A leucine on a loop of the target, flanked by a serine and an alanine, lay at the centre of this site, with both chains of an antibody Fv gathered around it. The target was a polymerase nucleotidyl transferase domain-containing protein from the Terrabacteria group, or possibly one domain of it. All structures here were modelled, and every binding outcome is a prediction drawn from those models, not a measurement.

Target sequence: MLAVAEIADGVKEVAADYPVERIELFGSYAQNRATDNSDVDLLVEFTSLAVSLLTLSSLRRNLENRLGVSVDLVHLPLPEGSFLDVGETVMLYER

Starting Fv: VH: EVQLLESGGGLVQPGGSLRLTCATSGFTFDDYLMSWVRQAPGKGLEWVSSYRGYNGLKYYADSVKGRFTISRDNSKSTLSLHMNSLRAEDSALYFCAKLEISDDDGAGLGSWGQGTLVTVSS VL: DIQMTQSPSTLSASVGDRVTITCRASQSIYKLLAWYQQKPGKAPKLLIYTASNLQSGVPSRFSGSGSGTEFTLTISSLQPDDFATYYCQHDKRRSMTFGQGTKVEIK

The predicted pose of the binder on its target:
Amino acid sequence: MLAVAEIADGVKEVAADYPVERIELFGSYAQNRATDNSDVDLLVEFTSLAVSLLTLSSLRRNLENRLGVSVDLVHLPLPEGSFLDVGETVMLYER
Amino acid sequence: EVQLLESGGGLVQPGGSLRLTCATSGFTFDDYLMSWVRQAPGKGLEWVSSYRGYNGLKYYADSVKGRFTISRDNSKSTLSLHMNSLRAEDSALYFCAKLEISDDDGAGLGSWGQGTLVTVSS
Amino acid sequence: DIQMTQSPSTLSASVGDRVTITCRASQSIYKLLAWYQQKPGKAPKLLIYTASNLQSGVPSRFSGSGSGTEFTLTISSLQPDDFATYYCQHDKRRSMTFGQGTKVEIK
């Protein structure tokens, strides 16, 4: 199980190589209820609305490799009518 | 080859509604961004709305937010713009355009239709 | 909201002239800028993407530069086909705002 500071360090290192505007942590890690089986849940906003699907896949994979845990990326903004309740978030990276 | 053809323009009264349609062909639906861009007679280009195909995200200019709705029907390969509460300042030639994303994530509106004319007049 | 301002609004030039058009953003847009050419009665044509990359099929006399808030489009030797209106446009974050345009006219 990772500490939030370890997640923040890994996110900052990886995100610098991508067209990322910001990344926020949500879910169990953000709420201090994570277990050894918990995924790292991240909200990502890119610098442009034109980011490719290949870039999204590469970012997720490199985050998983760096953190050693499964990563869920949710692309901001949230769609209208989304039932995803992200709750309290922690800012990890801002360009 | 990417082909885009707009239709649905016409004369409408203020407060009325229109639905514009862009028939599309020559590209995959998995990773694309489509836009509506308008141009009033003798004026510059104004971005109106965009739709991102892989996750359905929708983007609107402030001037049309709440009045216009963008949508995509992948089964018919069409992009639509439903325009409500039309105003005189919405009168324009409406283009459908497709974003071209290069291998280095560089992007621009590289494919355009010929436009469909909307006139809002009493 | 990011405002895009082009200068000049209108430019008179002769064939063979070097033409420079500028675009200023109200805040940094990094290199997220495209240039378009439009002739009367026609759809716009993409010239430059990502500030400086030439679109396929565009003559090499066109070039772009800049980053942050200041960008330029240069035509090194103006040709008869280049008399048109030119627009800059950003795609930062959640919008795609155009500049007001620059009309290049024959002198």

Binder residues carry the prefix H: or L: for the heavy or light chain, and target residues have none. Numbering runs sequentially along each chain.

In the starting complex, that leucine, Leu49, lay against H:Leu33, H:Tyr59 and L:Met96. The light chain met the preceding loop residues, Thr47 and Ser48, and a charged patch formed by Glu21, Arg22 and Glu45. The heavy chain covered Ala50 to Leu56 and the stretch from His75 to Pro79. Each variant was compared with the baseline, the best design up to that point.

## Tyrosine at H:33

With tyrosine in place of H:Leu33, the Fv was predicted to bind far worse. The leucine, in CDR-H1, had rested against Leu49, whereas the variant could not be placed on the target with confidence. A long, rigid ring with a polar tip probably did not fit this nonpolar junction, and the leucine stayed.

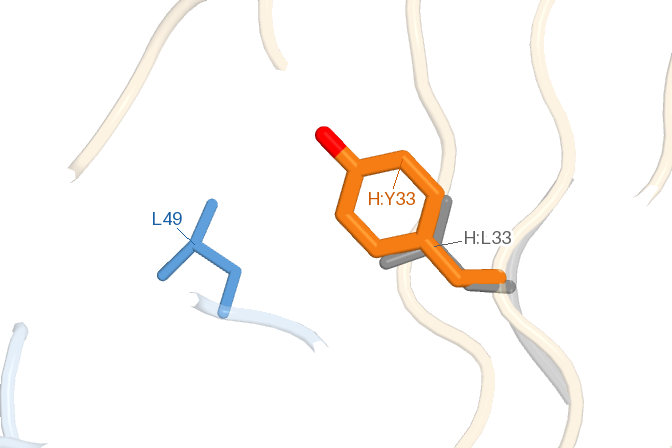
Tyrosine in place of H:Leu33 near Leu49, with the old side chain in gray, the new one in orange and target residues in blue. The close-ups each come from a single predicted structure, whose polar contacts are dashed; the text goes by what most predictions agree on, which may be fewer bonds.

## Alanine at H:57

Alanine in place of H:Leu57 was predicted to bind better and became the baseline. The CDR-H2 leucine had lain against Pro77 and Pro79, which alanine only grazed. Next door, H:Lys58 gained a salt bridge to Glu80, while hydrogen bonds from H:Arg52 to the Val51 backbone and from H:Asn55 to His75 disappeared. Removing bulk may have let the loop settle where the charges could pair.

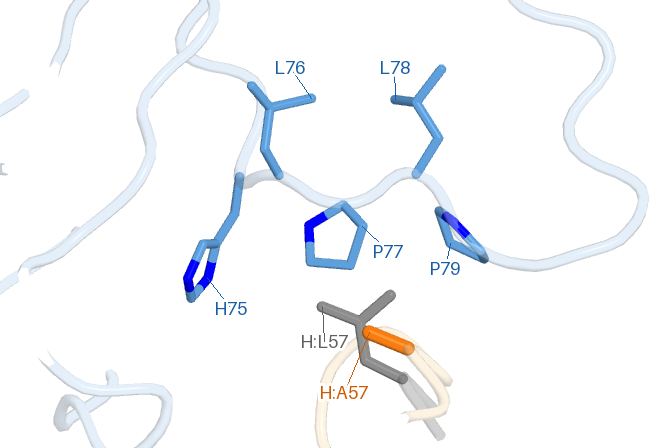
Alanine in place of H:Leu57, beside target residues His75 to Pro79.

## Methionine at L:94

Predicted binding was worse with methionine in place of L:Arg94, and the baseline stood. This CDR-L3 arginine formed a salt bridge with Glu45, although it also lay near the like charge of Arg22. Methionine made nonpolar contact with Glu45 and Pro77 but could not pair charges. The bridge was apparently worth more than relief from the repulsion.

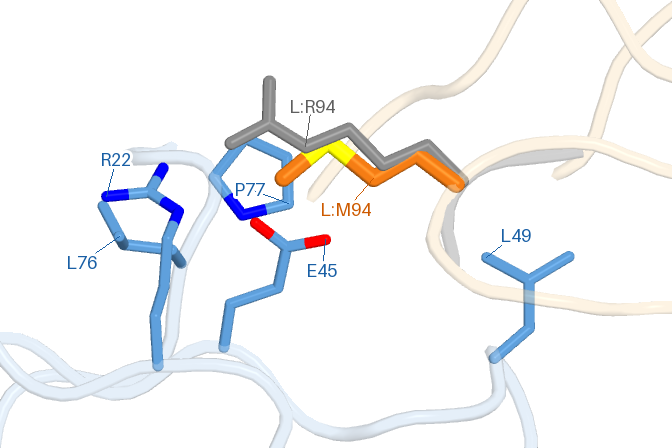
Methionine in place of L:Arg94, with Arg22, Glu45, Leu49, Leu76 and Pro77.

## Glycine at L:94

A variant with glycine in place of L:Arg94 was predicted to bind far worse and was set aside. The Glu45 salt bridge vanished, leaving only a glancing contact with Leu49. Glycine offered neither arginine's charge nor methionine's packing, and it may also have loosened the loop, which would account for the larger loss.

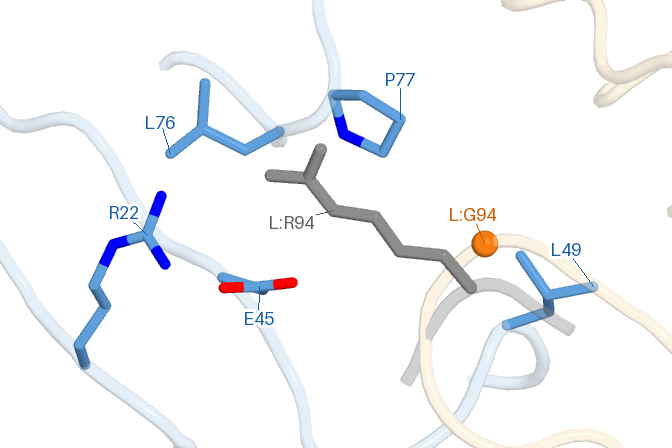
Glycine in place of L:Arg94, with Arg22, Glu45, Leu49, Leu76 and Pro77.

## Serine at H:52

Serine in place of H:Arg52 left predicted binding about the same, so the arginine was retained. It had hydrogen-bonded to the Leu49 backbone and to His75, and also leaned on that histidine. Serine kept no stable contact with the target. H:Asn55 gained a hydrogen bond and packing with His75, while H:Tyr54 lost its bond to the same residue. The asparagine may have compensated for the missing arginine.

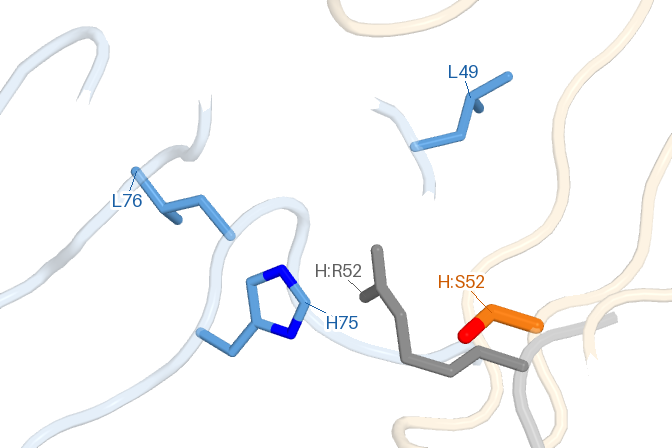
Serine in place of H:Arg52, with Leu49, His75 and Leu76.

## Isoleucine at H:33

The Fv was predicted to bind better with isoleucine in place of H:Leu33, and this substitution joined H:Ala57 in the baseline. Leucine had touched Leu49, whereas isoleucine reached Ala50 as well. The two side chains are the same size, but isoleucine branches closer to the backbone. Taken with the tyrosine result, this suggested a snug space suited to a compact aliphatic group of the right shape.

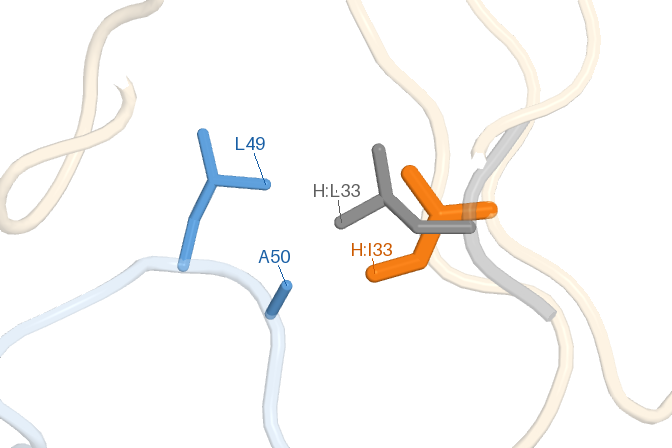
Isoleucine in place of H:Leu33, beside Leu49 and Ala50.

## Valine at L:94

For valine in place of L:Arg94, the prediction was worse binding, and arginine again remained. It had paired with Glu45 and rested on Pro77, while the short valine only brushed Leu49. Methionine, glycine and valine all gave up the salt bridge, pointing to a need for both reach and positive charge.

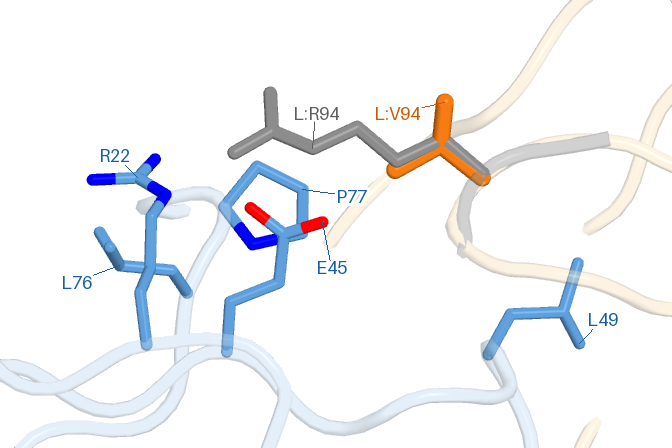
Valine in place of L:Arg94, with Arg22, Glu45, Leu49, Leu76 and Pro77.

## Histidine at L:30

Histidine in place of L:Tyr30 was predicted to bind worse and was not kept. The CDR-L1 tyrosine had lain against Thr47 and Arg95 and hydrogen-bonded to Glu21. Histidine retained only a faint contact with Arg95. Its smaller ring was probably too short to span these residues.

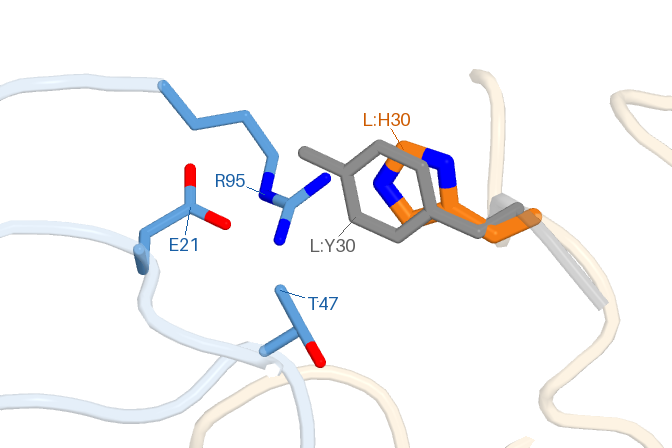
Histidine in place of L:Tyr30, with Glu21, Thr47 and Arg95.

## Phenylalanine at L:32

Phenylalanine in place of L:Leu32 made predicted binding worse, leaving the baseline unchanged. The leucine had sat against Thr47 and Ser48, but the ring found no lasting contact. L:Tyr30 lost its hold on Glu21 and Thr47, and H:Ile33 lost Ala50. New contacts appeared, with H:Asp103 against Leu54, a backbone hydrogen bond between L:Lys92 and Leu49, and a salt bridge between L:Arg93 and Glu21. The pattern suggested that the ring shifted the fit at a cost these gains did not cover.

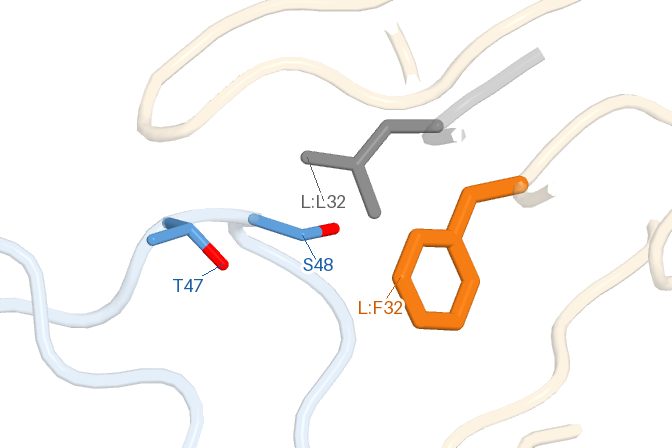
Phenylalanine in place of L:Leu32, near Thr47 and Ser48.

## Valine at H:54

With valine in place of H:Tyr54, the design was predicted to bind worse, and tyrosine was kept. Its ring had covered Leu53, Leu56 and His75, with a hydrogen bond to the histidine, while valine reached only Leu53. H:Asp31 gained contact with Leu53 and H:Arg52 with Val51, but L:Asp91 lost its backbone bond to Leu49. A broad aromatic face seemed better suited to bridging the target's helix and the neighbouring strand.

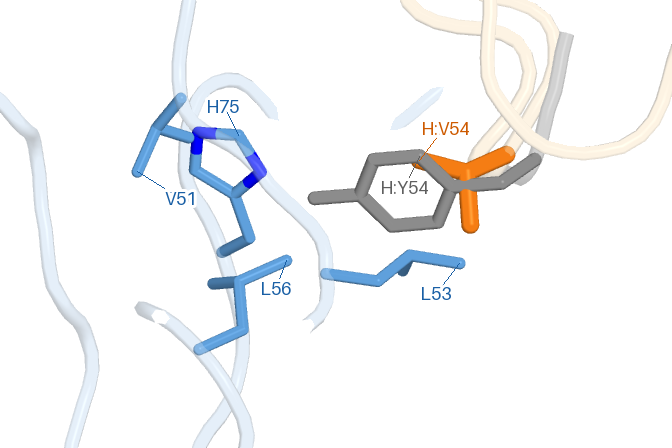
Valine in place of H:Tyr54, with Val51, Leu53, Leu56 and His75.

## Glycine at L:91

Glycine in place of L:Asp91 was predicted to bind far worse and was dropped. This CDR-L3 aspartate had hydrogen-bonded to Ser48 through both side chain and backbone, and its backbone also paired with that of Leu49. The variant yielded no reliable binding pose. Removing the side chain probably cost a polar anchor and made the bonding backbone more flexible.

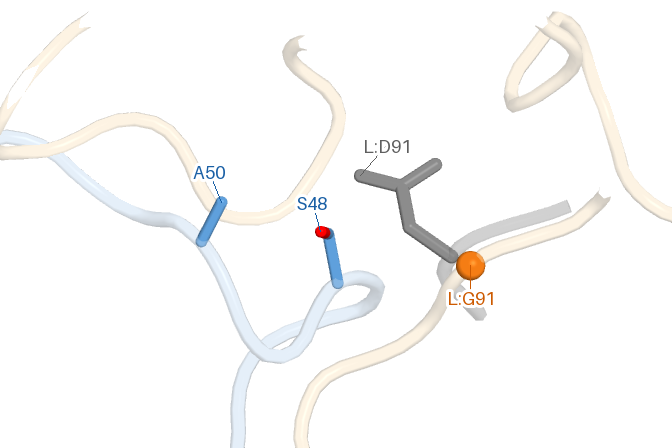
Glycine in place of L:Asp91, with the variant laid onto the earlier design's pose near Ser48 and Ala50.

## Isoleucine at L:32

The prediction for isoleucine in place of L:Leu32 was worse binding, so leucine stayed. Both side chains lay against Thr47 and Ser48, and the variant even added packing of L:Asp91 on Leu49 and of L:Arg94 on Glu45. The contacts did not explain the loss, though a close dependence on shape would fit both this result and that for phenylalanine.

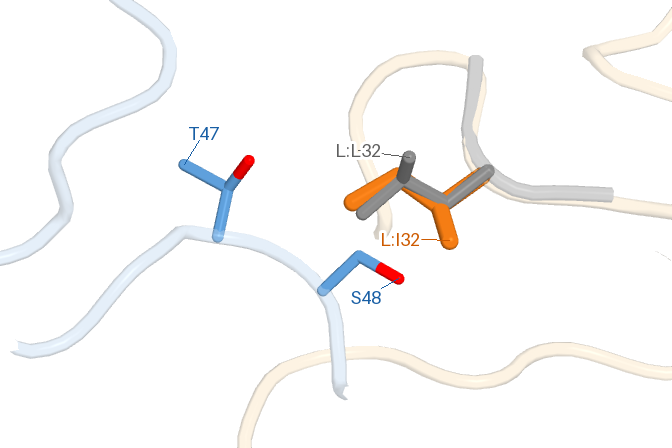
Isoleucine in place of L:Leu32, beside Thr47 and Ser48.

## Leucine at H:59

Leucine in place of H:Tyr59 was predicted to bind about as well as the baseline, which was retained. Tyrosine had touched Leu49 and Pro77, and leucine kept only Leu49. Meanwhile H:Arg52 gained hydrogen bonds to the backbones of Leu76 and Pro77, perhaps offsetting the lost contact. Nonpolar cover for Leu49 seemed to matter more here than the ring itself.

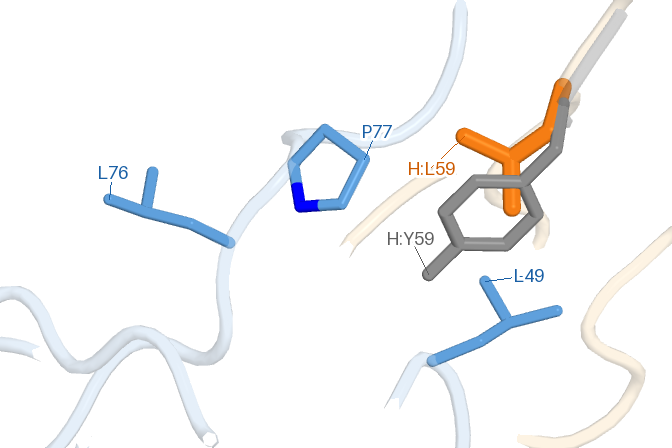
Leucine in place of H:Tyr59, with Leu49, Leu76 and Pro77.

## Leucine at H:107

A variant with leucine in place of H:Ala107 was predicted to bind worse and was not carried forward. The CDR-H3 alanine had just grazed Ala50, and leucine made no consistent target contact. H:Gly106 gained a backbone hydrogen bond to Ala50, but H:Ile33 and H:Ile101 both lost their packing against it. The added bulk probably disturbed the nonpolar cluster around that small residue.

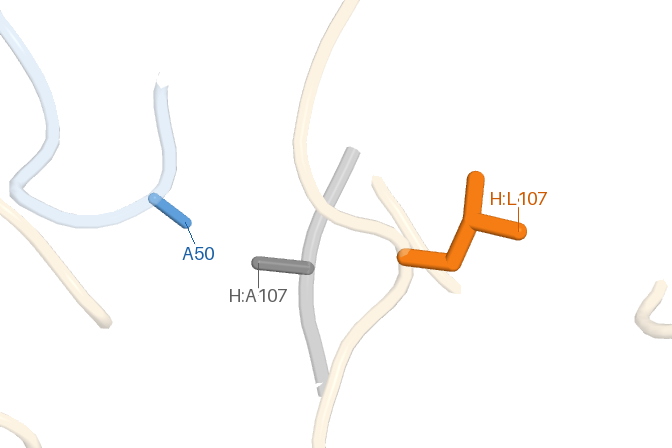
Leucine in place of H:Ala107, near Ala50.

## Histidine at L:91

With histidine in place of L:Asp91, the Fv was predicted to bind better, and it became the baseline. Histidine preserved the side-chain hydrogen bond to Ser48 and the backbone pairing with Leu49, though not the backbone bond to Ser48. L:Arg93 switched its salt bridge from Glu45 to Glu21 and no longer lay close to Arg22, while H:Asp103 gained contact with Leu54. Easing that repulsion may have helped. Alongside the glycine result, this implied that the position needed a hydrogen-bonding side chain but not a negative charge.

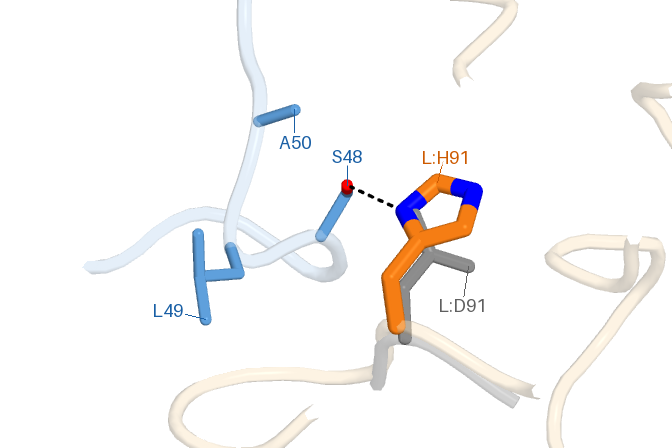
Histidine in place of L:Asp91, with Ser48, Leu49 and Ala50.

## Arginine at H:102

Arginine in place of H:Ser102 made no appreciable difference to predicted binding, and serine was kept. Either residue had only marginal contact with Ser52. This CDR-H3 side chain probably faced the solvent, where extra length and charge found no partner.

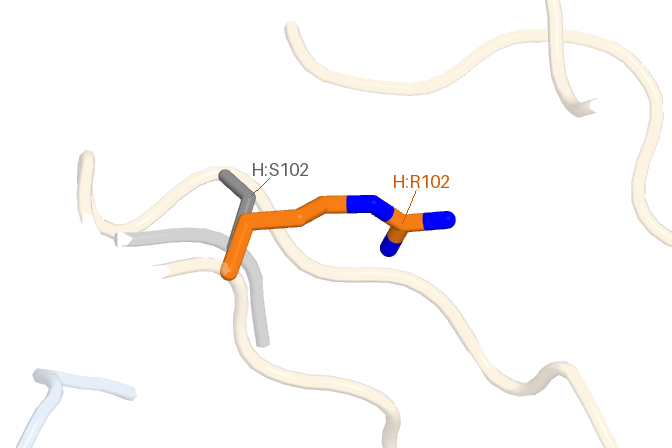
Arginine in place of H:Ser102, with no target residue close enough to be drawn.

## The final design and its site

The best design combined H:Ile33, H:Ala57 and L:His91. It was predicted to bind far better than the starting Fv, and its interface was modelled with confidence.

Final Fv: VH: EVQLLESGGGLVQPGGSLRLTCATSGFTFDDYIMSWVRQAPGKGLEWVSSYRGYNGAKYYADSVKGRFTISRDNSKSTLSLHMNSLRAEDSALYFCAKLEISDDDGAGLGSWGQGTLVTVSS VL: DIQMTQSPSTLSASVGDRVTITCRASQSIYKLLAWYQQKPGKAPKLLIYTASNLQSGVPSRFSGSGSGTEFTLTISSLQPDDFATYYCQHHKRRSMTFGQGTKVEIK

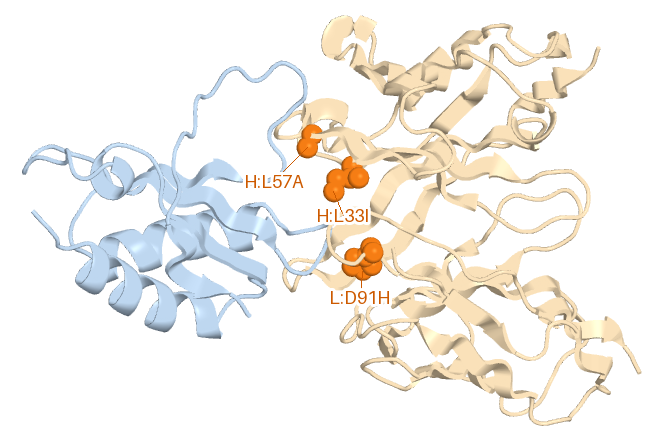
The whole final complex, with the target in pale blue, the binder in pale orange and side chains that differ from the start as orange spheres.

The predictions favored a close nonpolar fit around Leu49 and Ala50, with isoleucine at H:33 and tyrosine or leucine at H:59. L:Met96 and H:Ile101 completed this cluster but were never varied. CDR-L3 paired with the backbone of the same target loop, and a side chain at L:91 bonded to Ser48, with histidine preferred to aspartate. Beside it, leucine was favored at L:32.

Around this centre, the models favored tyrosine at L:30 to span Thr47 and Arg95, and at H:54 to span Leu53 and His75. The target's glutamates were met by long, positive side chains: L:Arg94 at Glu45, L:Arg93 at Glu21 and H:Lys58 at Glu80, the last appearing once H:57 was small. Only L:Arg94 was tested directly. H:Asp103 and H:Asp105, also untested, supplied hydrogen bonds around Ser52 and Thr55, while H:52 and H:102 each tolerated the substitution tried.

The predictions disfavored added bulk at H:33, L:32 and H:107, isoleucine at L:32, smaller replacements for the tyrosines at L:30 and H:54, and an uncharged residue at L:94. Along with tyrosine at H:33, the changes most to be avoided were glycines at L:91 and L:94.